Minibinder design against a CBS domain-containing protein

The target was a CBS domain-containing protein from Rhabditida, possibly a single domain of it.

Target sequence: MRSDVVAMERRERVARVVAVLKTTSHHGFPVVDRIEESAYSSLPDYGHLKGMILRSQLITLLEKRVFYSELDGFEGIERMGTVKLSDFFDEDVQQDKPVESLGLSASDEQCWMDLEPYIHPHPHRVPLNASLPFIFQLFRGLGLRYLPVVNDENRLRGIITRKDVARFRERRFNRKYQVQELYIAEDRSS

Starting binder sequence: SEELIEIILEVVEETGDEELINAVNSVYENGGGAKEMLDAIEEVYENDPQKLIDIPFDILERLQ

Co-folded model of the target and the binder:
């Protein structure tokens, strides 16, 4: 289970998106409305979950220059690149095209990306009290790569990946464990 | 690619949207490839941007 969630906001600096793509290999990212971190909880709170966006979508948007500069005002928005649905299915993008190959300039990285039109708002997700057997069943039955963990206010608390599921099976965790119990145990290991 | 075409047809059928199913099947039956099928999806849903997010997301997820 991942305790270092990398989340996006509905609007992002190009530089931030590039940095995330360079420093992670995740295929999908939760999108949240940011909220201040709780100082009194042992469990993280990453903000209100709005949906998911895929790595391949971000690569395509960067490649097609679907970002704008506030410094150019209205003219900057008019010069923003456009994207067609078929652009998201380019084979190079699907084969994990490196972000470095996109030829982004320093001025490009100062631009903003509006991710709102591309966010999938209905990801599969589980509560903190979800059992490991149920999570295993979801990954097997739906072929998931990632699974957001939320509380009853739909605030993002973590992400379970396919690698986490394999790791849990390898360690033979007790079937009665819930997601939140694993987080708490992991936190105490220091 | 042949895999992408199969996934598009599967996702489209699962929507239960007869207008979409008919439009995409017509493209496929007339020898259209994945690009033409995706263009047809975009045309059918040009006034429903939420569908233009959900359906491509489902297709992309199955490719990966």
């Amino acid at each position: 289970m991942r305790s270092d969630v990398v989340a996006m906001e509905r609007r992002e600096r190009v530089a931030r998106v590039v940095a995330v793509l360079k420093t992670t290999s995740h295929h999908g990212f939760p999108v949240v409305d940011r909220i201040e971190e709780s100082a009194y909880s042992s469990l993280p709170d990453y903000g209100h979950l709005k949906g998911m966006i895929l790595r391949s979508q971000l690569i395509t948007l960067l490649e097609k220059r679907v970002f704008y500069s506030e410094l150019d005002g209205f003219e900057g928005i008019e010069r923003m690149g456009t994207v067609k649905l078929s652009d998201f299915f380019d084979e190079d993008v699907q084969q994990d095209k490196p972000v470095e190959s996109l030829g982004l300039s320093a001025s490009d990285e100062q631009c903003w990306m509006d991710l709102e039109p591309y966010i999938h708002p209905h990801p599969h997700r589980v509560p903190l009290n979800a059992s490991l057997p149920f999570i295993f069943q979801l990954f097997r039955g739906l072929g998931l790569r990632y699974l957001p963990v939320v509380n009853d206010e739909n605030r993002l608390r973590g992400i379970i990946t396919r690698k986490d599921v394999a790791r849990f099976r390898e360690r033979r965790f007790n079937r009665k464990y819930q997601v939140q119990e694993l987080y708490i145990a992991e936190d105490r290991s220091s | 690619s042949e895999e992408l075409i199969e996934i598009i047809l599967e996702v489209v059928e699962e929507t239960g949207d007869e207008e979409l199913i008919n439009a995409v099947n017509s493209v496929y039956e007339n020898g259209g490839g994945a690009k033409e099928m995706l263009d047809a999806i975009e045309e059918v849903y040009e006034n429903d941007p939420q569908k233009l997010i959900d359906i491509p997301f489902d297709i992309l997820e199955r490719l990966q």

All structures and effects described here were predicted by computation and judged at the binding interface, rather than measured.

The first variant was E42Y, in the binder's third helix, where Glu42 lay against the target's Leu85 and hydrogen-bonded to its backbone. The replacement was expected to reduce affinity sharply. The variant could not be placed reliably on the target, so its contacts are unknown, but a bulky ring is probably a poor substitute for a carboxylate at a backbone hydrogen bond.

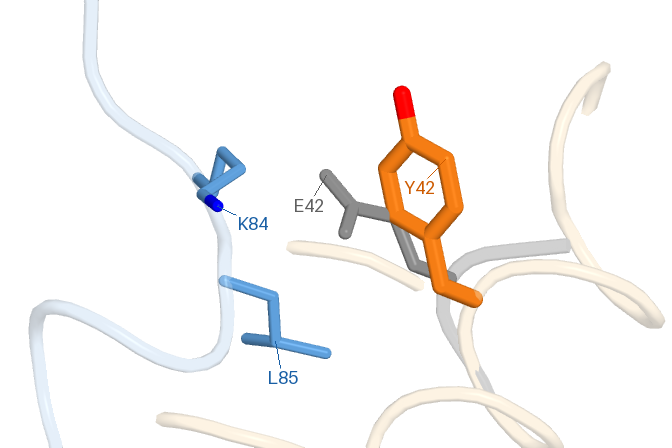
E42Y beside target Lys84 and Leu85, with the old side chain in gray, the new one in orange and target residues in blue. Here and below, any dashes link polar atoms that lie close in one sampled model; the text goes by what most predictions agree on, which may be fewer bonds.

E42D shortened the same Leu85-binding side chain by one carbon while keeping its charge. This was expected to reduce affinity. Again the binding arrangement was uncertain. Charge alone seemed insufficient, perhaps because aspartate cannot reach as far.

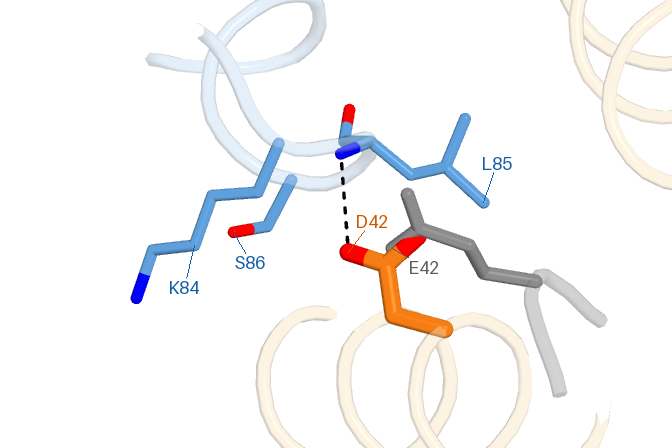
E42D with target Lys84, Leu85 and Ser86.

Q64R changed the binder's C-terminal residue, which rested against target Arg145. Affinity was expected to stay about the same. Arg64 only grazed Arg145, as might be expected of two positive side chains, while binder Asp54 gained a hydrogen bond to target His120. The starting design remained the parent.

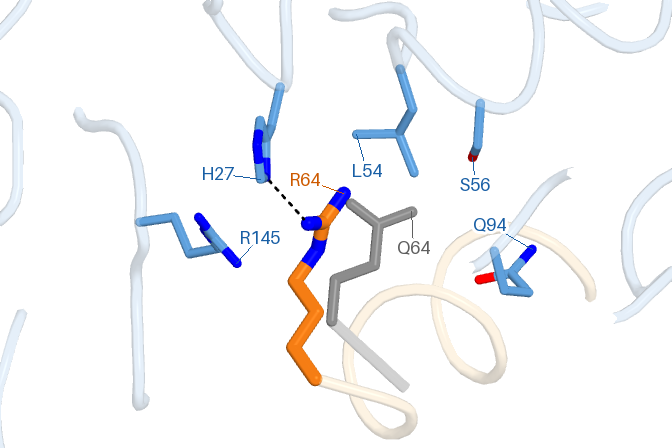
Q64R with nearby target residues, including Leu54, Gln94 and Arg145.

K35S removed a positive charge in the third helix that sat close to the target's Lys84. No appreciable change in affinity was predicted. Ser35 made only faint contact with target Ser86, and binder Glu42 lost its hydrogen bond to Leu85. Any relief of repulsion may have been offset by that loss, and the replacement was not kept.

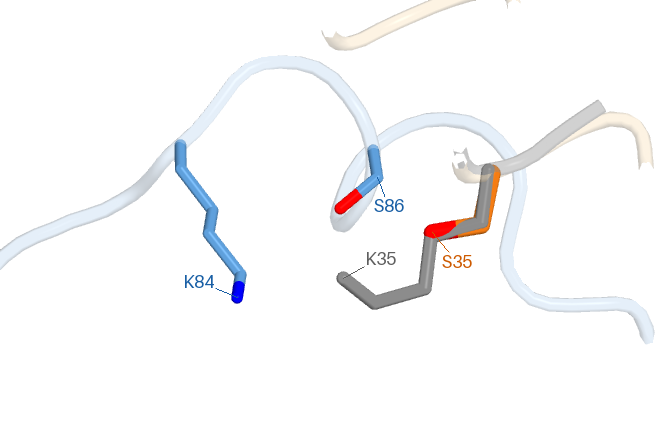
K35S with target Lys84 and Ser86.

E42F put a purely nonpolar ring in place of the glutamate bonded to the backbone of target Leu85. The expected result was reduced affinity. No dependable model of the complex emerged, although phenylalanine has no side-chain group that could take over the hydrogen bond.

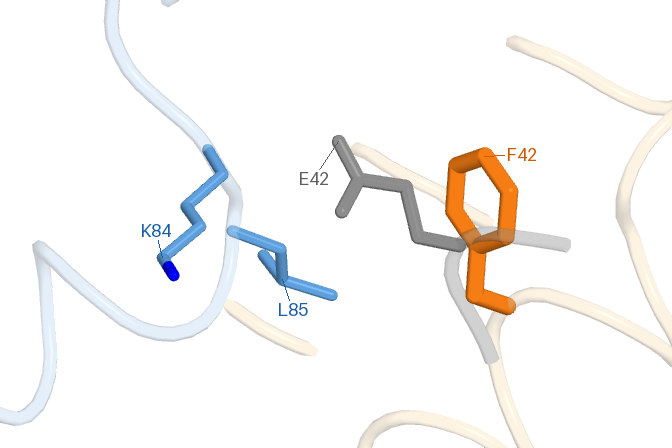
E42F with target Lys84 and Leu85.

P56M replaced a proline in the binder's fourth helix that touched target Leu85 and Phe89. It was expected to enhance affinity greatly. Met56 kept both contacts and also reached target Phe88. The longer, flexible side chain probably filled this hydrophobic patch more completely, and removing a proline may have favored a regular helix as well. This variant became the parent.

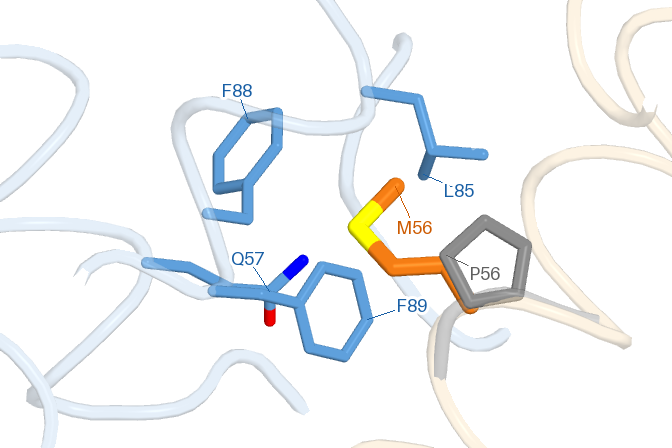
P56M with target Gln57, Leu85, Phe88 and Phe89.

E42P was made on the new parent, in which Glu42 touched target Lys84 as well as packing and hydrogen-bonding with Leu85. A large reduction in affinity was expected. Pro42 retained only the packing against Leu85. Binder Lys35 and Asp39 made new contacts with target Ser86, but Leu38 lost target Leu85 and Ile53 lost target Tyr118. Besides removing the hydrogen bond, proline may have distorted the helix.

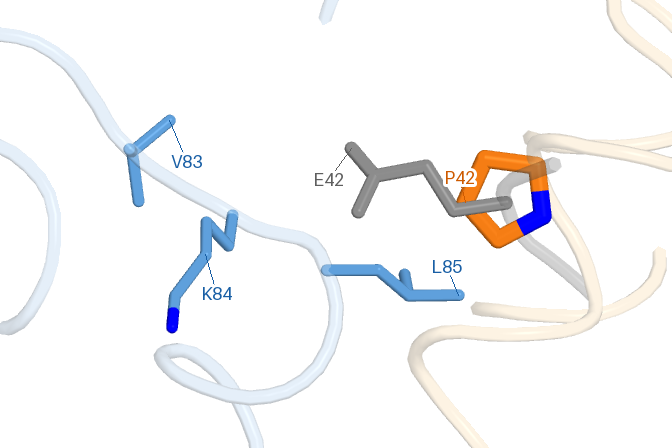
E42P with target Val83, Lys84 and Leu85.

L38F enlarged a third-helix leucine that lay against target Leu85, Ser86 and Phe89. This replacement was expected to reduce affinity substantially. Phe38 touched the same residues, so the contacts did not explain the loss. The rigid ring may simply have fitted the space less well.

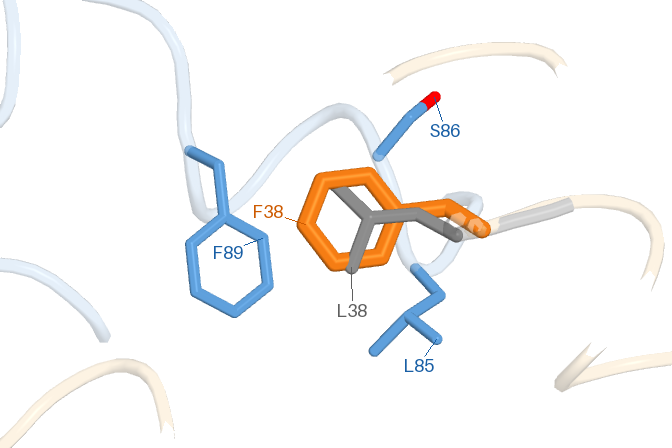
L38F with target Leu85, Ser86 and Phe89.

I53M altered the fourth-helix isoleucine that sat against Pro117 and Tyr118 in a target loop. The prediction was for reduced affinity. Met53 kept both partners, leaving no clear cause, though a compact, branched side chain might suit this spot better than a flexible one.

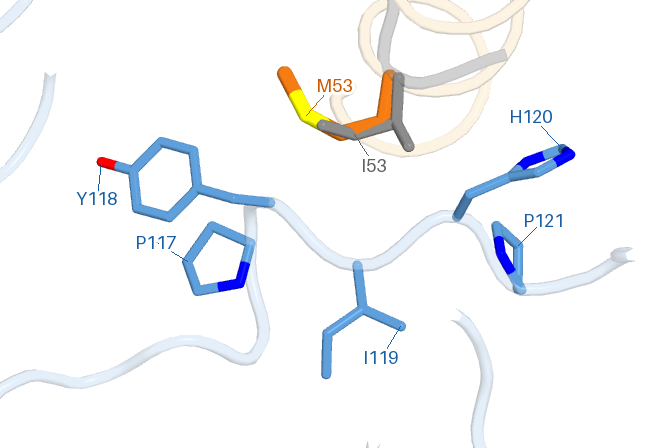
I53M beside the target loop from Pro117 to Pro121.

E42M exchanged the glutamate at target Lys84 and Leu85 for an uncharged side chain of similar length. Affinity was expected to fall steeply. Met42 still touched Leu85 but lost Lys84 and the backbone hydrogen bond, and binder Leu38 came away from Leu85 and Ser86. New contacts from binder Leu60 to target Phe88, and from Gln64 to target Ser56 and Arg145, did not compensate. Together, the replacements at this position suggested a need for both the reach and the carboxylate of glutamate.

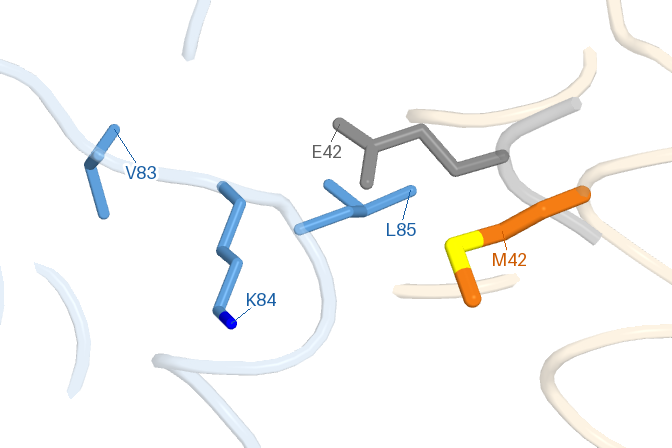
E42M with target Val83, Lys84 and Leu85.

D39G removed a third-helix side chain that formed a salt bridge with target Lys84. The variant was expected to have reduced affinity. Gly39 had no persistent contact with the target. Losing the side chain altogether may have mattered, as may glycine's tendency to loosen a helix, and this variant could not separate the two.

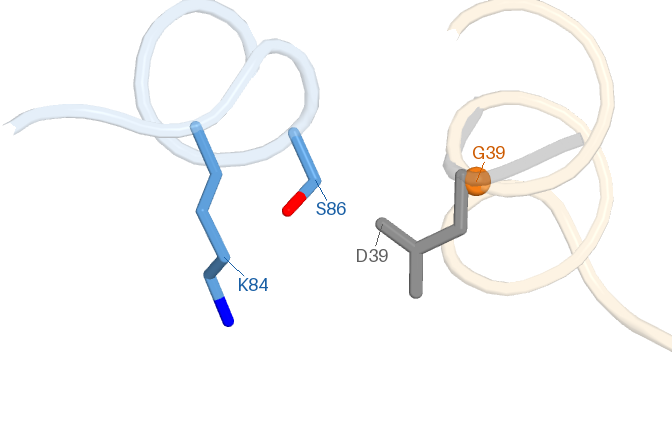
D39G with target Lys84 and Ser86.

F57W changed the fourth-helix phenylalanine that lay against target Leu54 and His120. It was expected to enhance affinity. Trp57 kept those partners, added the target's Met52, Ile53, Gln57 and Ile119, and hydrogen-bonded to the backbone of Tyr118. The indole probably suited this site because it offers both a broader face and an NH donor.

Elsewhere, binder Asp39 and Glu61 gained hydrogen bonds to target Ser86 and His120, respectively, and Met56 traded target Phe89 for Tyr118. Binder Ile53 lost Tyr118, and Gln64 lost target Arg145. The variant, carrying P56M/F57W, became the parent.

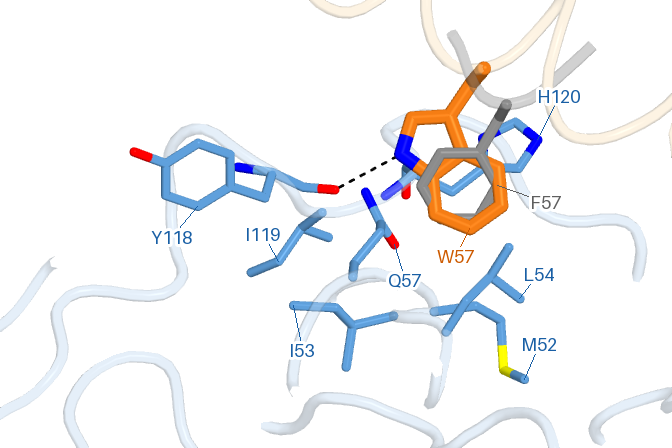
F57W with target Met52, Ile53, Leu54, Gln57, Tyr118, Ile119 and His120.

E61Q neutralized the fourth-helix glutamate that now hydrogen-bonded to target His120. Reduced affinity was the expected outcome. Gln61 made no lasting contact. Binder Trp57 gained a hydrogen bond to His120 but lost the target's Ile53 and Gln57, and Met56 lost target Tyr118. The likely cost was giving up an interaction at position 61 with nothing in its place there, along with poorer packing nearby.

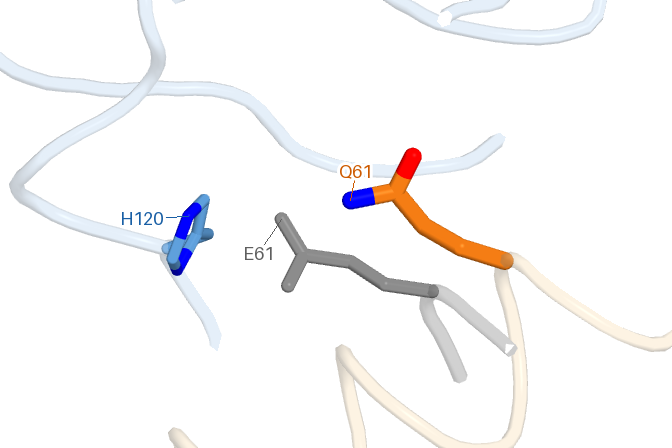
E61Q with target His120.

E61M put a nonpolar side chain in place of the same partner of target His120. Affinity was expected to be essentially unchanged. Met61 settled against target Leu54 and Arg145, and binder Gln64 regained Arg145. Met56 switched from target Tyr118 back to Phe89, while Trp57 lost target Gln57 and its bond to Tyr118. The new packing apparently balanced the losses, suggesting that the bond to His120 was replaceable. The parent was retained.

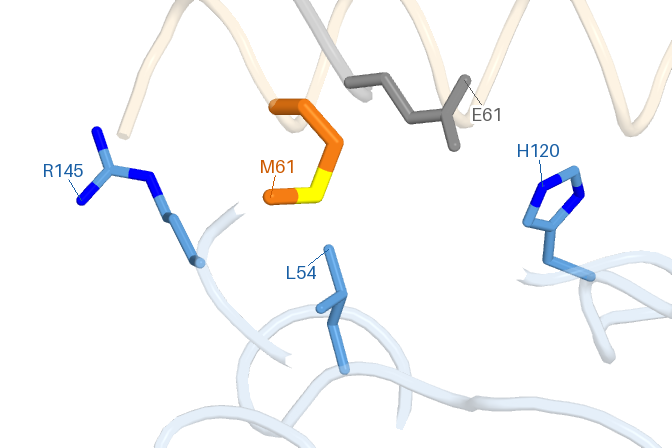
E61M with target Leu54, His120 and Arg145.

D48A changed a binder loop residue that had no regular contact with the target. The prediction showed little difference in affinity. Ala48 also stayed clear of the target, which probably explained the indifference, although binder Met56 regained target Phe89. The replacement was not carried forward.

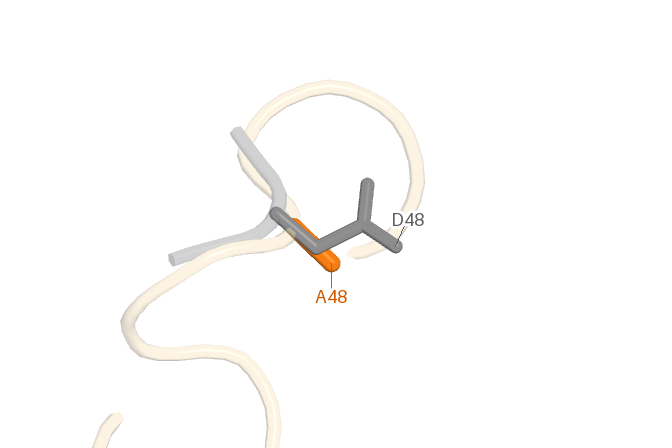
D48A, with no target residue close enough to be drawn.

K35R kept the binder's positive charge near target Lys84 but on a larger group. It was expected to leave affinity much as it was. Arg35 merely brushed target Ser86 and Asp90. With serine also tolerated, this position appeared to contribute little, and Lys35 stayed.

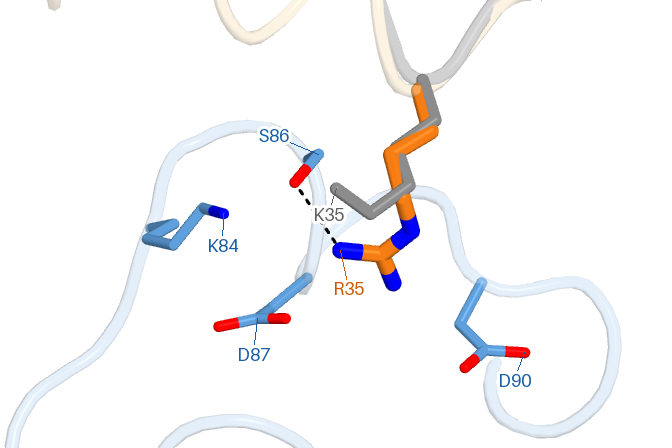
K35R with target Lys84, Ser86, Asp87 and Asp90.

D39N removed the charge from the aspartate that formed a salt bridge with target Lys84 and, in this parent, a hydrogen bond to Ser86. Comparable affinity was expected. Asn39 lost both interactions and only skimmed Ser86, while binder Met56 regained target Phe89. The salt bridge thus seemed dispensable, and the earlier glycine penalty may have owed more to helix flexibility or the missing side chain, though the parents differed. Asp39 was kept.

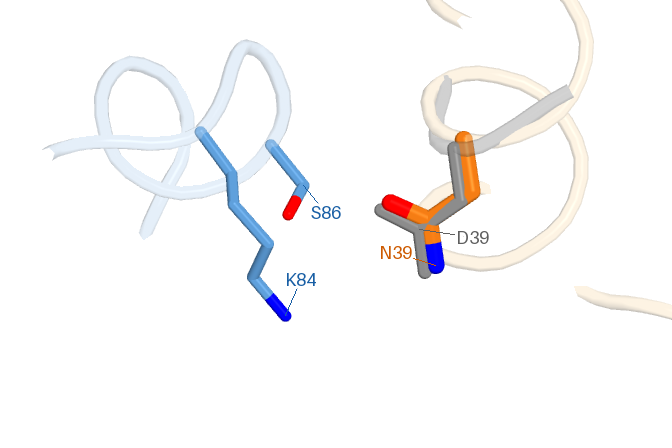
D39N with target Lys84 and Ser86.

L60I changed the branching of a fourth-helix leucine in contact with target Leu54, Gln57 and Phe89. Affinity was expected to hold roughly steady. Ile60 kept Leu54 and Phe89 but lost Gln57, and binder Met56 again picked up Phe89. Either isomer apparently covered the hydrophobic surface adequately, and the parent stood.

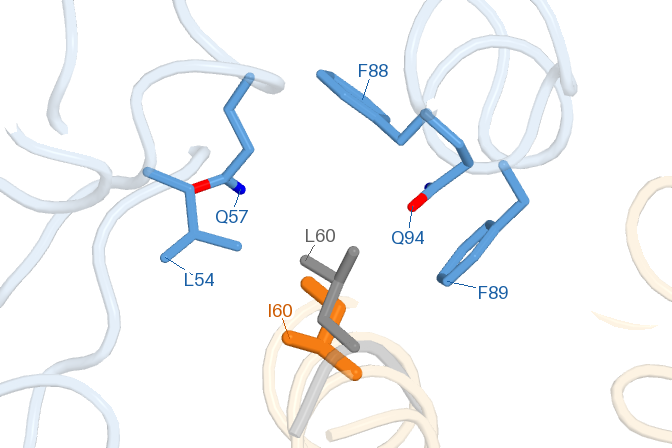
L60I with target Leu54, Gln57, Phe88, Phe89 and Gln94.

The best design overall was P56M/F57W. Its interface was modelled with confidence, and it was expected to have much higher affinity than the starting binder.

Final binder sequence: SEELIEIILEVVEETGDEELINAVNSVYENGGGAKEMLDAIEEVYENDPQKLIDIMWDILERLQ

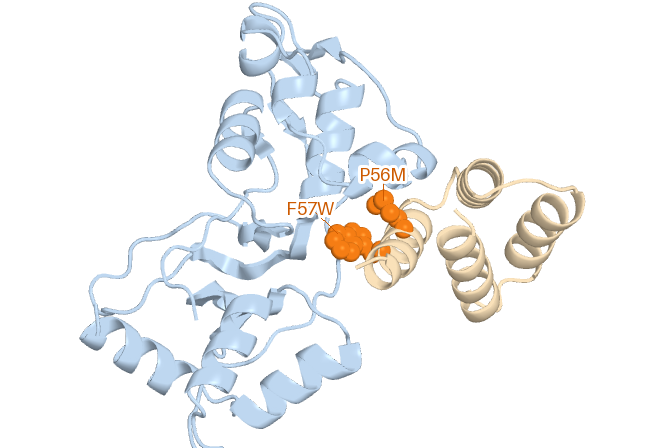
The final complex, with the target in pale blue, the binder in pale orange and the side chains changed by P56M/F57W as orange spheres.

The predictions favored a binder that covered two neighboring parts of the target. The hydrophobic patch of target Leu85, Phe88 and Phe89 was met by binder Leu4, Leu38, Ile41, Met56, Ile59, Leu60 and Leu63. Here a long, flexible methionine was strongly preferred to proline at 56, leucine was strongly preferred to phenylalanine at 38, and either leucine or isoleucine served at 60. The other part, between the target's Met52 to Leu54 strand and its Pro117 to His120 loop, favored tryptophan at binder position 57, for its broad packing and backbone hydrogen bond, with isoleucine rather than methionine at binder position 53.

Among polar contacts, the predictions most clearly favored glutamate at binder position 42, reaching the backbone of target Leu85. Shorter, aromatic, nonpolar and proline replacements there all fared worse. Position 39 accepted aspartate or asparagine but not glycine, and position 61 accepted a hydrogen-bonding glutamate or a packing methionine but not glutamine. Positions 35, 48 and 64 were indifferent to the replacements tried. Added bulk was favored where it reached more of the target, as at 56 and 57, and disfavored where it found no new partner, as at 38.